The target was S-adenosylmethionine decarboxylase proenzyme from Pseudomonadota, the precursor of an enzyme of polyamine synthesis. Its site comprised a beta strand and a neighboring helix. All structures and outcomes described here were computed rather than measured, so experiments might tell a different story.

Target sequence: MNALARLGMVSESPSENQTTTVSVEPAKDYFVERDGIKYAGMHLLIDLWGASNLDSPELIDKTLCAGAIEAGATILHHHFHHFTPNGGVSGVVVLAESHISIHTWPERNFAALDVFMCGVCDPYKVIPFLREAFKPTHVQVNEQKRGLIA

Starting 65-residue minibinder: DYDFEEMILTKDEAAEIAKEIFGFDFEDFDLEGMSINLTAIDEDGNEYVLKLDGDDDSYRLLVRR

The predicted pose of the binder on its target:
Amino acid sequence: MNALARLGMVSESPSENQTTTVSVEPAKDYFVERDGIKYAGMHLLIDLWGASNLDSPELIDKTLCAGAIEAGATILHHHFHHFTPNGGVSGVVVLAESHISIHTWPERNFAALDVFMCGVCDPYKVIPFLREAFKPTHVQVNEQKRGLIA
Amino acid sequence: DYDFEEMILTKDEAAEIAKEIFGFDFEDFDLEGMSINLTAIDEDGNEYVLKLDGDDDSYRLLVRR
Repeated sequence: MNALARLGMVSESPSENQTTTVSVEPAKDYFVERDGIKYAGMHLLIDLWGASNLDSPELIDKTLCAGAIEAGATILHHHFHHFTPNGGVSGVVVLAESHISIHTWPERNFAALDVFMCGVCDPYKVIPFLREAFKPTHVQVNEQKRGLIA
Repeated sequence: DYDFEEMILTKDEAAEIAKEIFGFDFEDFDLEGMSINLTAIDEDGNEYVLKLDGDDDSYRLLVRR
């Protein structure tokens, strides 16, 4: 019998002030709370400028999956499409915690990613993997808290 | 286009604000070759943007209510 079943015991003993439903099962509150701020997840928009190795779907797949694991995510599915003749790659890693997506322009040495993760995952852990694999001269990050309650 | 009130920060001030307001601990993070824009909104609806630029050693906080 888990803690959620014990919280449900409030219903059979409707004593006044016994609102153990006060802590509705934490699993129903999908939002993360940090420092008094509630949100559904952290979404990083990442631009890699001056990057290389952007035309190998195998390297990109390996890099994003390793980064997702380091970030604490659970991989459910991943797929990468390699465009010919330009060599660009468009792909996605589906996570239990949301996703990572990428599109590359090898001819411009540029890649655009989005890393969206909820729960206890740290999407910033993906960035060192991107830097090592693709050697960008500059990384632009725009962070958004999604579902932010203001 | 909006009237953001801008504050120029030292690295230490930016580190404290990033952690306390934005939940971002950049002191263990290599900012060389990076720029990061963080966003937050408080319970009063004030909007915050923290701009970190490791190449310029530039740290700015923008606030709009």

The binder's second strand paired with target Val139, Val141 and Glu143. Alongside it, binder Phe24, Phe29 and Met34 lay against the target helix carrying Tyr124, Ile127 and Arg131. Each round made substitutions in the best binder so far, the current lead.

Round 1 put isoleucine in place of Glu32, glutamate in place of Gly33 and proline in place of Met34, and ranked far worse. No reliable complex emerged. Met34 had rested on target Ile127, Arg131 and Val139. Proline, short and lacking a backbone NH, may have spoiled that packing and distorted the strand, though its effect was not isolated.

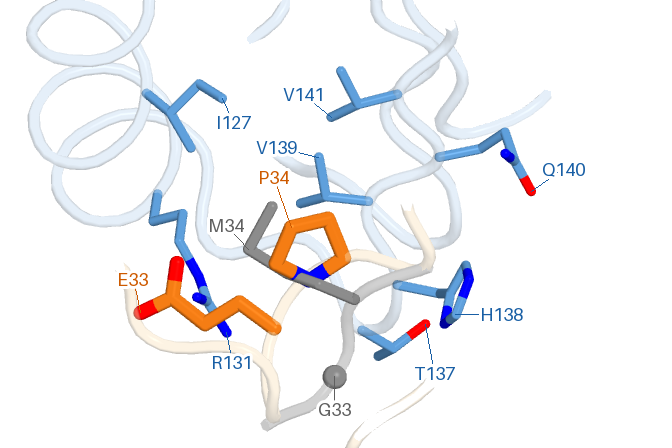
Proline in place of Met34 and glutamate in place of Gly33, laid onto the earlier pose near target Ile127, Arg131 and Val139, with old side chains gray, new ones orange and target residues blue. In every panel, a dashed line is a polar contact in that particular model; the text follows the consensus of the predictions, so the two can differ.

Round 2 introduced tyrosine in place of Glu20, leucine in place of Ser35 and aspartate in place of Thr39. The predicted effect was negative. The tyrosine newly reached target Leu4 and Asp35, but position 35 lost its hydrogen bond to target His138, and position 39 exchanged target Lys145 for Gln144. The losses may have outweighed the gains.

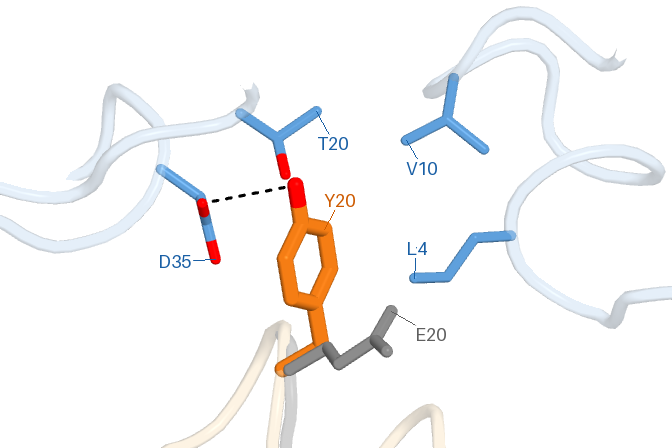
Tyrosine in place of Glu20, near target Leu4 and Asp35.

With proline in place of Glu20, alanine in place of Gly23 and aspartate in place of Ser35, round 3 ranked about the same. The aspartate hydrogen-bonded to target Gln140 as well as His138, and the alanine settled against target Arg34, while binder Met34 left target Ile127. These changes may have canceled out.

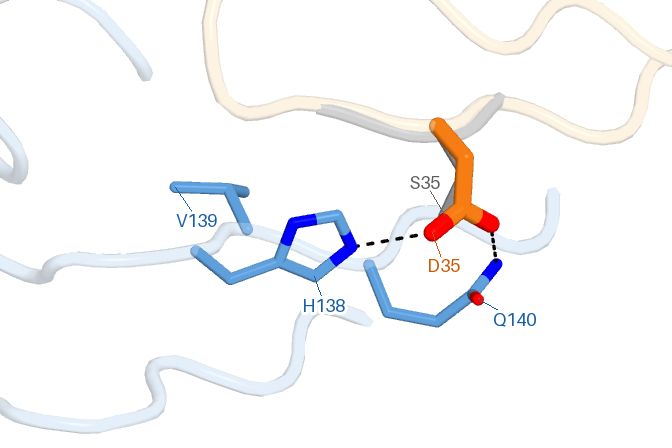
Aspartate in place of Ser35, beside target His138 and Gln140.

Round 4, with tyrosine in place of Phe29, glutamine in place of Ser35 and asparagine in place of Asp42, was computed to be unfavorable. Phe29 had packed against target Ile127, whereas tyrosine only grazed the helix. Glutamine touched target His138 without serine's hydrogen bond. Either loss could have mattered, and the starting design remained the current lead.

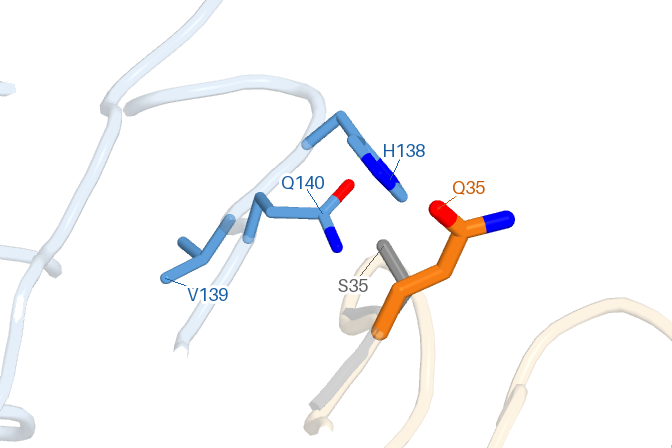
Glutamine in place of Ser35, beside target His138, Val139 and Gln140.

Round 5 used histidine in place of Gly33, leucine in place of Ile36 and asparagine in place of Thr39. The predicted effect was positive, and all three were carried forward. Histidine preserved glycine's backbone bonds, while leucine touched target Tyr124 as well as Val141. Asn39 paired its backbone with target Glu143 and hydrogen-bonded to target Asn142. Its neutral amide, both donor and acceptor, may have suited this polar strand, but no substitution could be credited alone.

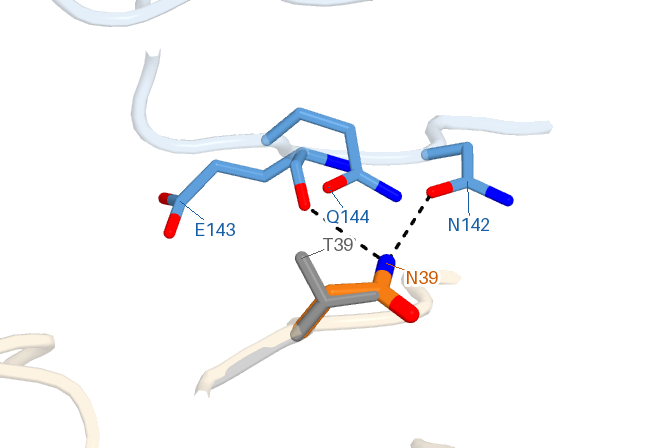
Asparagine in place of Thr39, along target Asn142, Glu143 and Gln144.

Glutamate in place of Asp30, methionine in place of Leu38 and aspartate in place of Tyr48 made round 6 rank far worse. The binder shifted, and position 30 lost its salt bridge to target Arg131. Methionine still touched target Glu143, but the small, charged aspartate did not reproduce tyrosine's packing against target Leu4, a plausible source of the penalty.

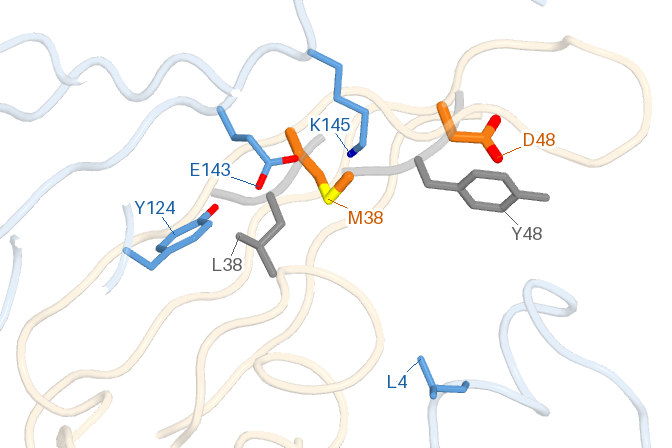
Methionine in place of Leu38 and aspartate in place of Tyr48, with target Leu4 and Glu143.

Round 7 brought lysine in place of Met7, histidine in place of Phe22 and valine in place of Ile41. It was computed to be favorable and became the current lead. Phe22 had bonded to target Lys145 only through its backbone, whereas histidine, with its polar ring, hydrogen-bonded to target Glu143 and Lys145. The new lysine traded packing for a bond to the backbone of target Leu7, and valine sat more firmly on target Leu148. Any of these could have helped.

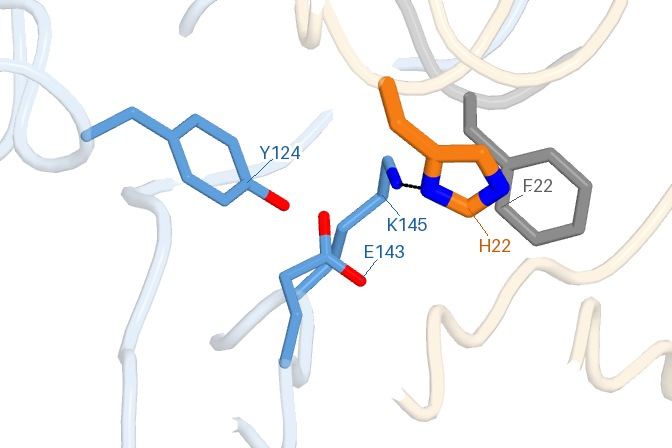
Histidine in place of Phe22, among target Tyr124, Glu143 and Lys145.

In round 8, methionine in place of Phe24 and glutamate in place of Asp30 had a negative predicted effect. These positions kept their respective target partners, Tyr124 and Arg131. The cost may have been indirect, since binder His22 lost its side-chain bonds to target Glu143 and Lys145.

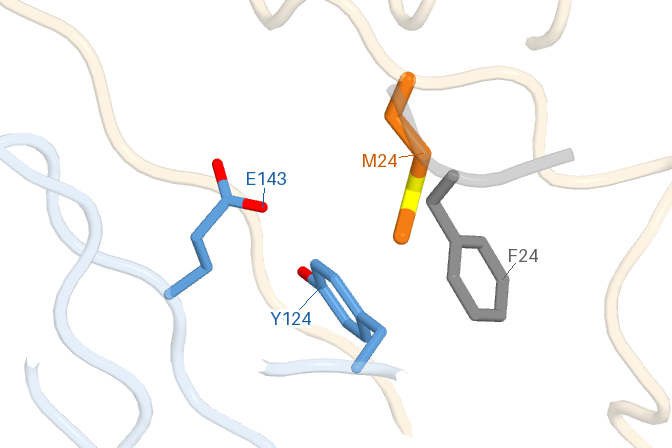
Methionine in place of Phe24, near target Tyr124 and Glu143.

Round 9 combined glutamine in place of His22 with phenylalanine in place of both Leu36 and Asp42, and ranked worse. Glutamine bonded to target Lys145 but not Glu143, and the larger ring at position 36 found no partner beyond target Val141. Binder Asn39 also lost a bond to target Glu143, suggesting that contact there mattered.

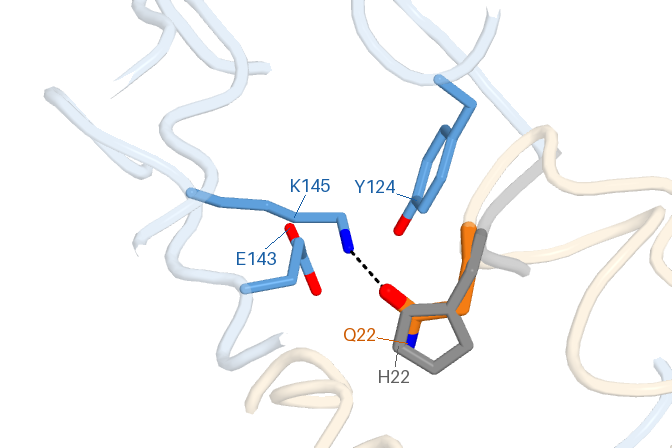
Glutamine in place of His22, near target Glu143 and Lys145.

Round 10 put proline in place of Lys19, tyrosine in place of Phe24 and glutamate in place of Arg65, a set computed to be unfavorable. None made lasting contact with the target. Position 24 left target Tyr124, and binder His22 again lost its hydrogen bonds, perhaps because proline disturbed the helix they shared.

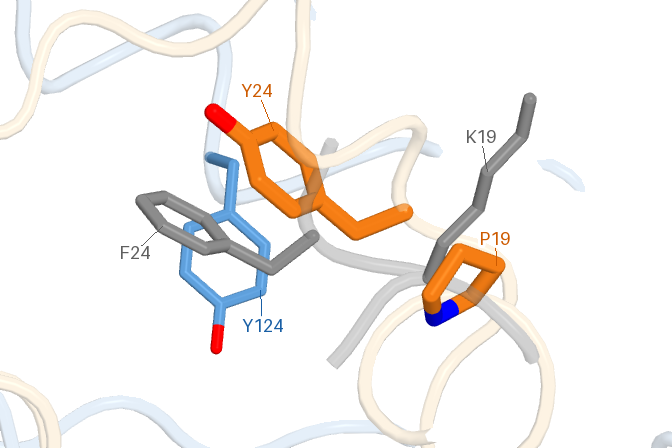
Tyrosine in place of Phe24 and proline in place of Lys19, with target Tyr124.

For round 11, with lysine in place of Leu9, asparagine in place of Glu16 and serine in place of Leu36, the predicted effect was strongly negative. The binder could not be placed with confidence. Glu16 had formed a salt bridge with target Arg6, and Leu36 had covered target Val141. A neutral amide and a small polar side chain were probably poor replacements for those roles.

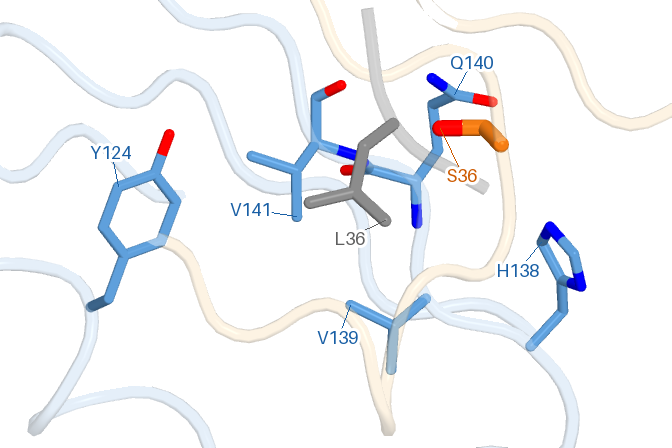
Serine in place of Leu36, laid onto the earlier pose near target Tyr124 and Val141.

Round 12 tried glutamine in place of Phe29 and glutamate in place of Asp30. The predicted effect was roughly neutral, and neither was kept. Glutamine exchanged packing on target Tyr124 for a hydrogen bond to its backbone, while position 30 stayed bonded to target Arg131. An aromatic ring at position 29 therefore seemed dispensable.

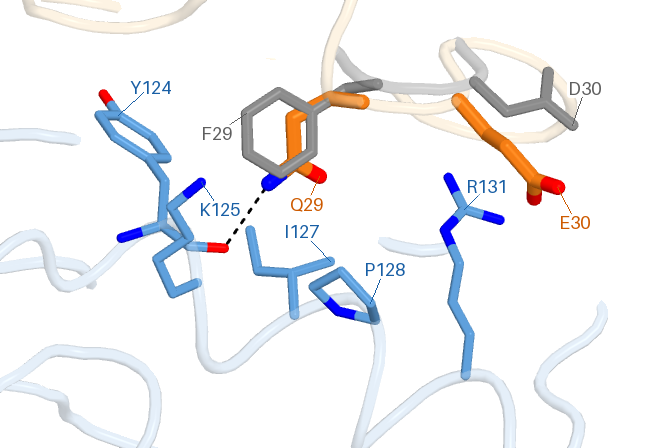
Glutamine in place of Phe29 and glutamate in place of Asp30, beside target Tyr124, Pro128 and Arg131.

Round 13, with phenylalanine in place of Leu9, aspartate in place of Glu20 and glutamine in place of His22, was computed to be highly unfavorable. It yielded no dependable pose. Glu20 had engaged target Ala3 and Arg6, and His22 target Glu143 and Lys145. Shortening the acid and removing the ring may have loosened both regions, although the new phenylalanine could also have interfered.

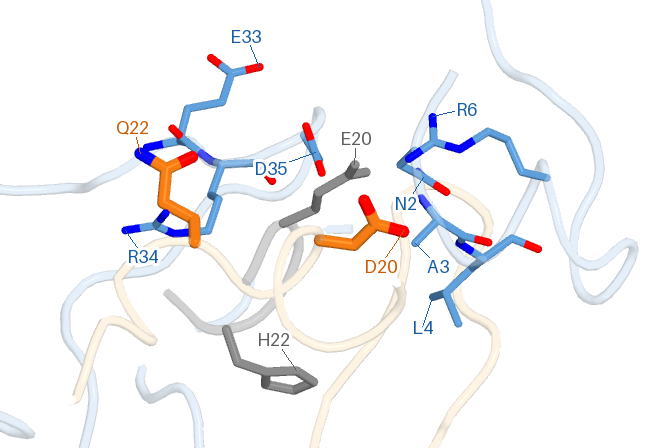
Glutamine in place of His22 and aspartate in place of Glu20, laid onto the earlier pose with target Ala3, Arg6 and Asp35.

Methionine in place of Glu43, arginine in place of Tyr48 and serine in place of Asp55 left the ranking about level in round 14, so the current lead stood. Arginine gave up target Met9 and Val10 but still touched target Leu4, probably through its long aliphatic stem. The new methionine's contact with target Ile37 may have offset those losses.

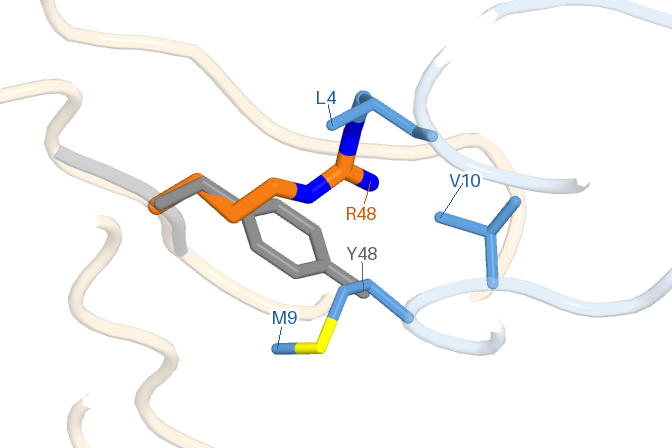
Arginine in place of Tyr48, near target Leu4, Met9 and Val10.

Round 15 introduced methionine in place of Leu9, aspartate in place of Glu16 and histidine in place of Tyr48. It ranked far worse. The shorter acid lost the salt bridge to target Arg6, and histidine touched target Met9 but no longer Leu4 or Val10. Binder Asn39 also came unpaired from target Glu143, suggesting that the disturbance extended to the strand.

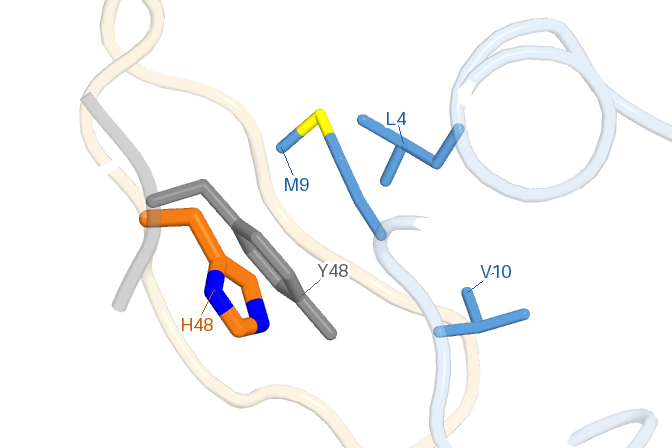
Histidine in place of Tyr48, near target Leu4, Met9 and Val10.

In round 16, aspartate in place of Phe24 and valine in place of Phe29 had a positive predicted effect, and this variant became the current lead. The pose shifted. Asp24 left target Tyr124 and bonded through its backbone to target Asp35, despite their like charges. Valine retained target Tyr124, binder His22 now nestled against target Met42 and Tyr124, and the backbone of binder Ile21 replaced His22 as a partner for target Lys145. Removing the bulky rings may have allowed the binder's helix to settle closer.

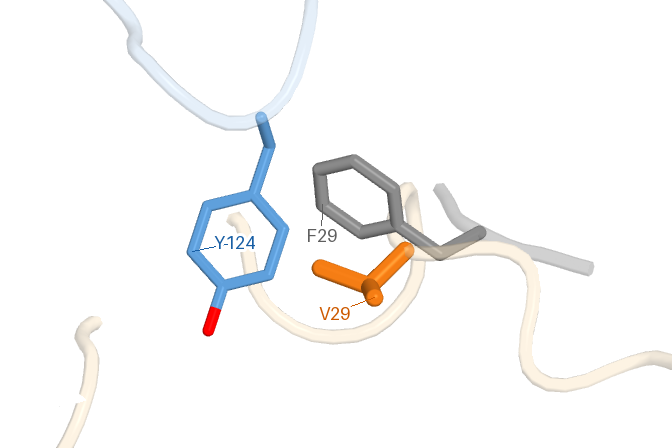
Valine in place of Phe29, beside target Tyr124.

Round 17 put aspartate in place of Glu32 and asparagine in place of Leu38, and was computed to be strongly unfavorable. Position 32 kept its backbone bond to target Arg131, but asparagine merely brushed target Glu143, where leucine had packed. Binder Ile21 lost target Lys145, and binder His22 lost target Met42. Leucine's nonpolar bulk may have supported this region, though the substitutions were not tested separately.

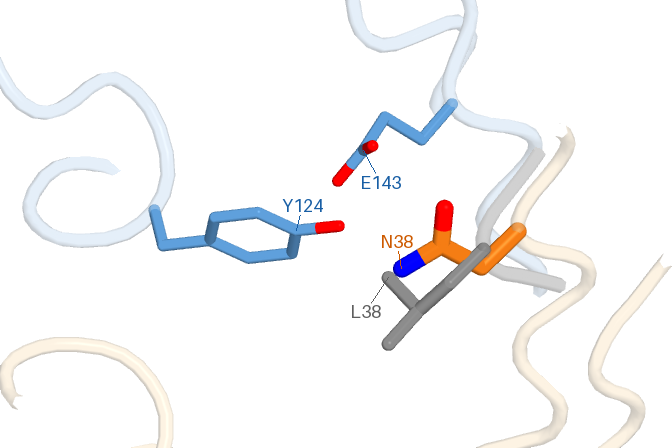
Asparagine in place of Leu38, near target Tyr124 and Glu143.

The best design overall came from round 16 and retained the substitutions of rounds 5 and 7. It ranked far better than the start, with a confidently predicted interface.

Final sequence: DYDFEEKILTKDEAAEIAKEIHGDDFEDVDLEHMSLNLNAVDEDGNEYVLKLDGDDDSYRLLVRR

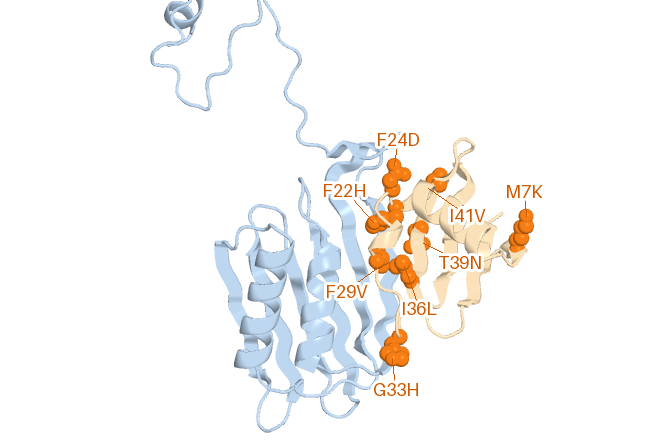
The whole final complex, with the target pale blue, the binder pale orange and side chains that differ from the start as orange spheres.

For this target, the predictions favored backbone pairing from binder His33 to Asn39 along target Val139 to Glu143. Nonpolar side chains at binder positions 34, 36 and 38 covered that strand and the adjacent helix, while binder Ser35 and Asn37 supplied hydrogen bonds to target His138 and Asn142. A polar ring at binder position 22 appeared useful for bonding to target Glu143 while packing against Tyr124, and the smaller aspartate and valine at binder positions 24 and 29 were favored as a pair.

What to avoid was less certain, because substitutions always came in groups. The predictions disfavored designs with proline at binder position 34, small polar residues at 36 or 38, or a side chain at 35 that failed to hydrogen-bond to target His138. They also disfavored designs that shortened binder Glu16 or Tyr48, although neither was among the final design's main contacts. Above all, they favored an intact paired strand, backed by nonpolar packing and the neighboring histidine.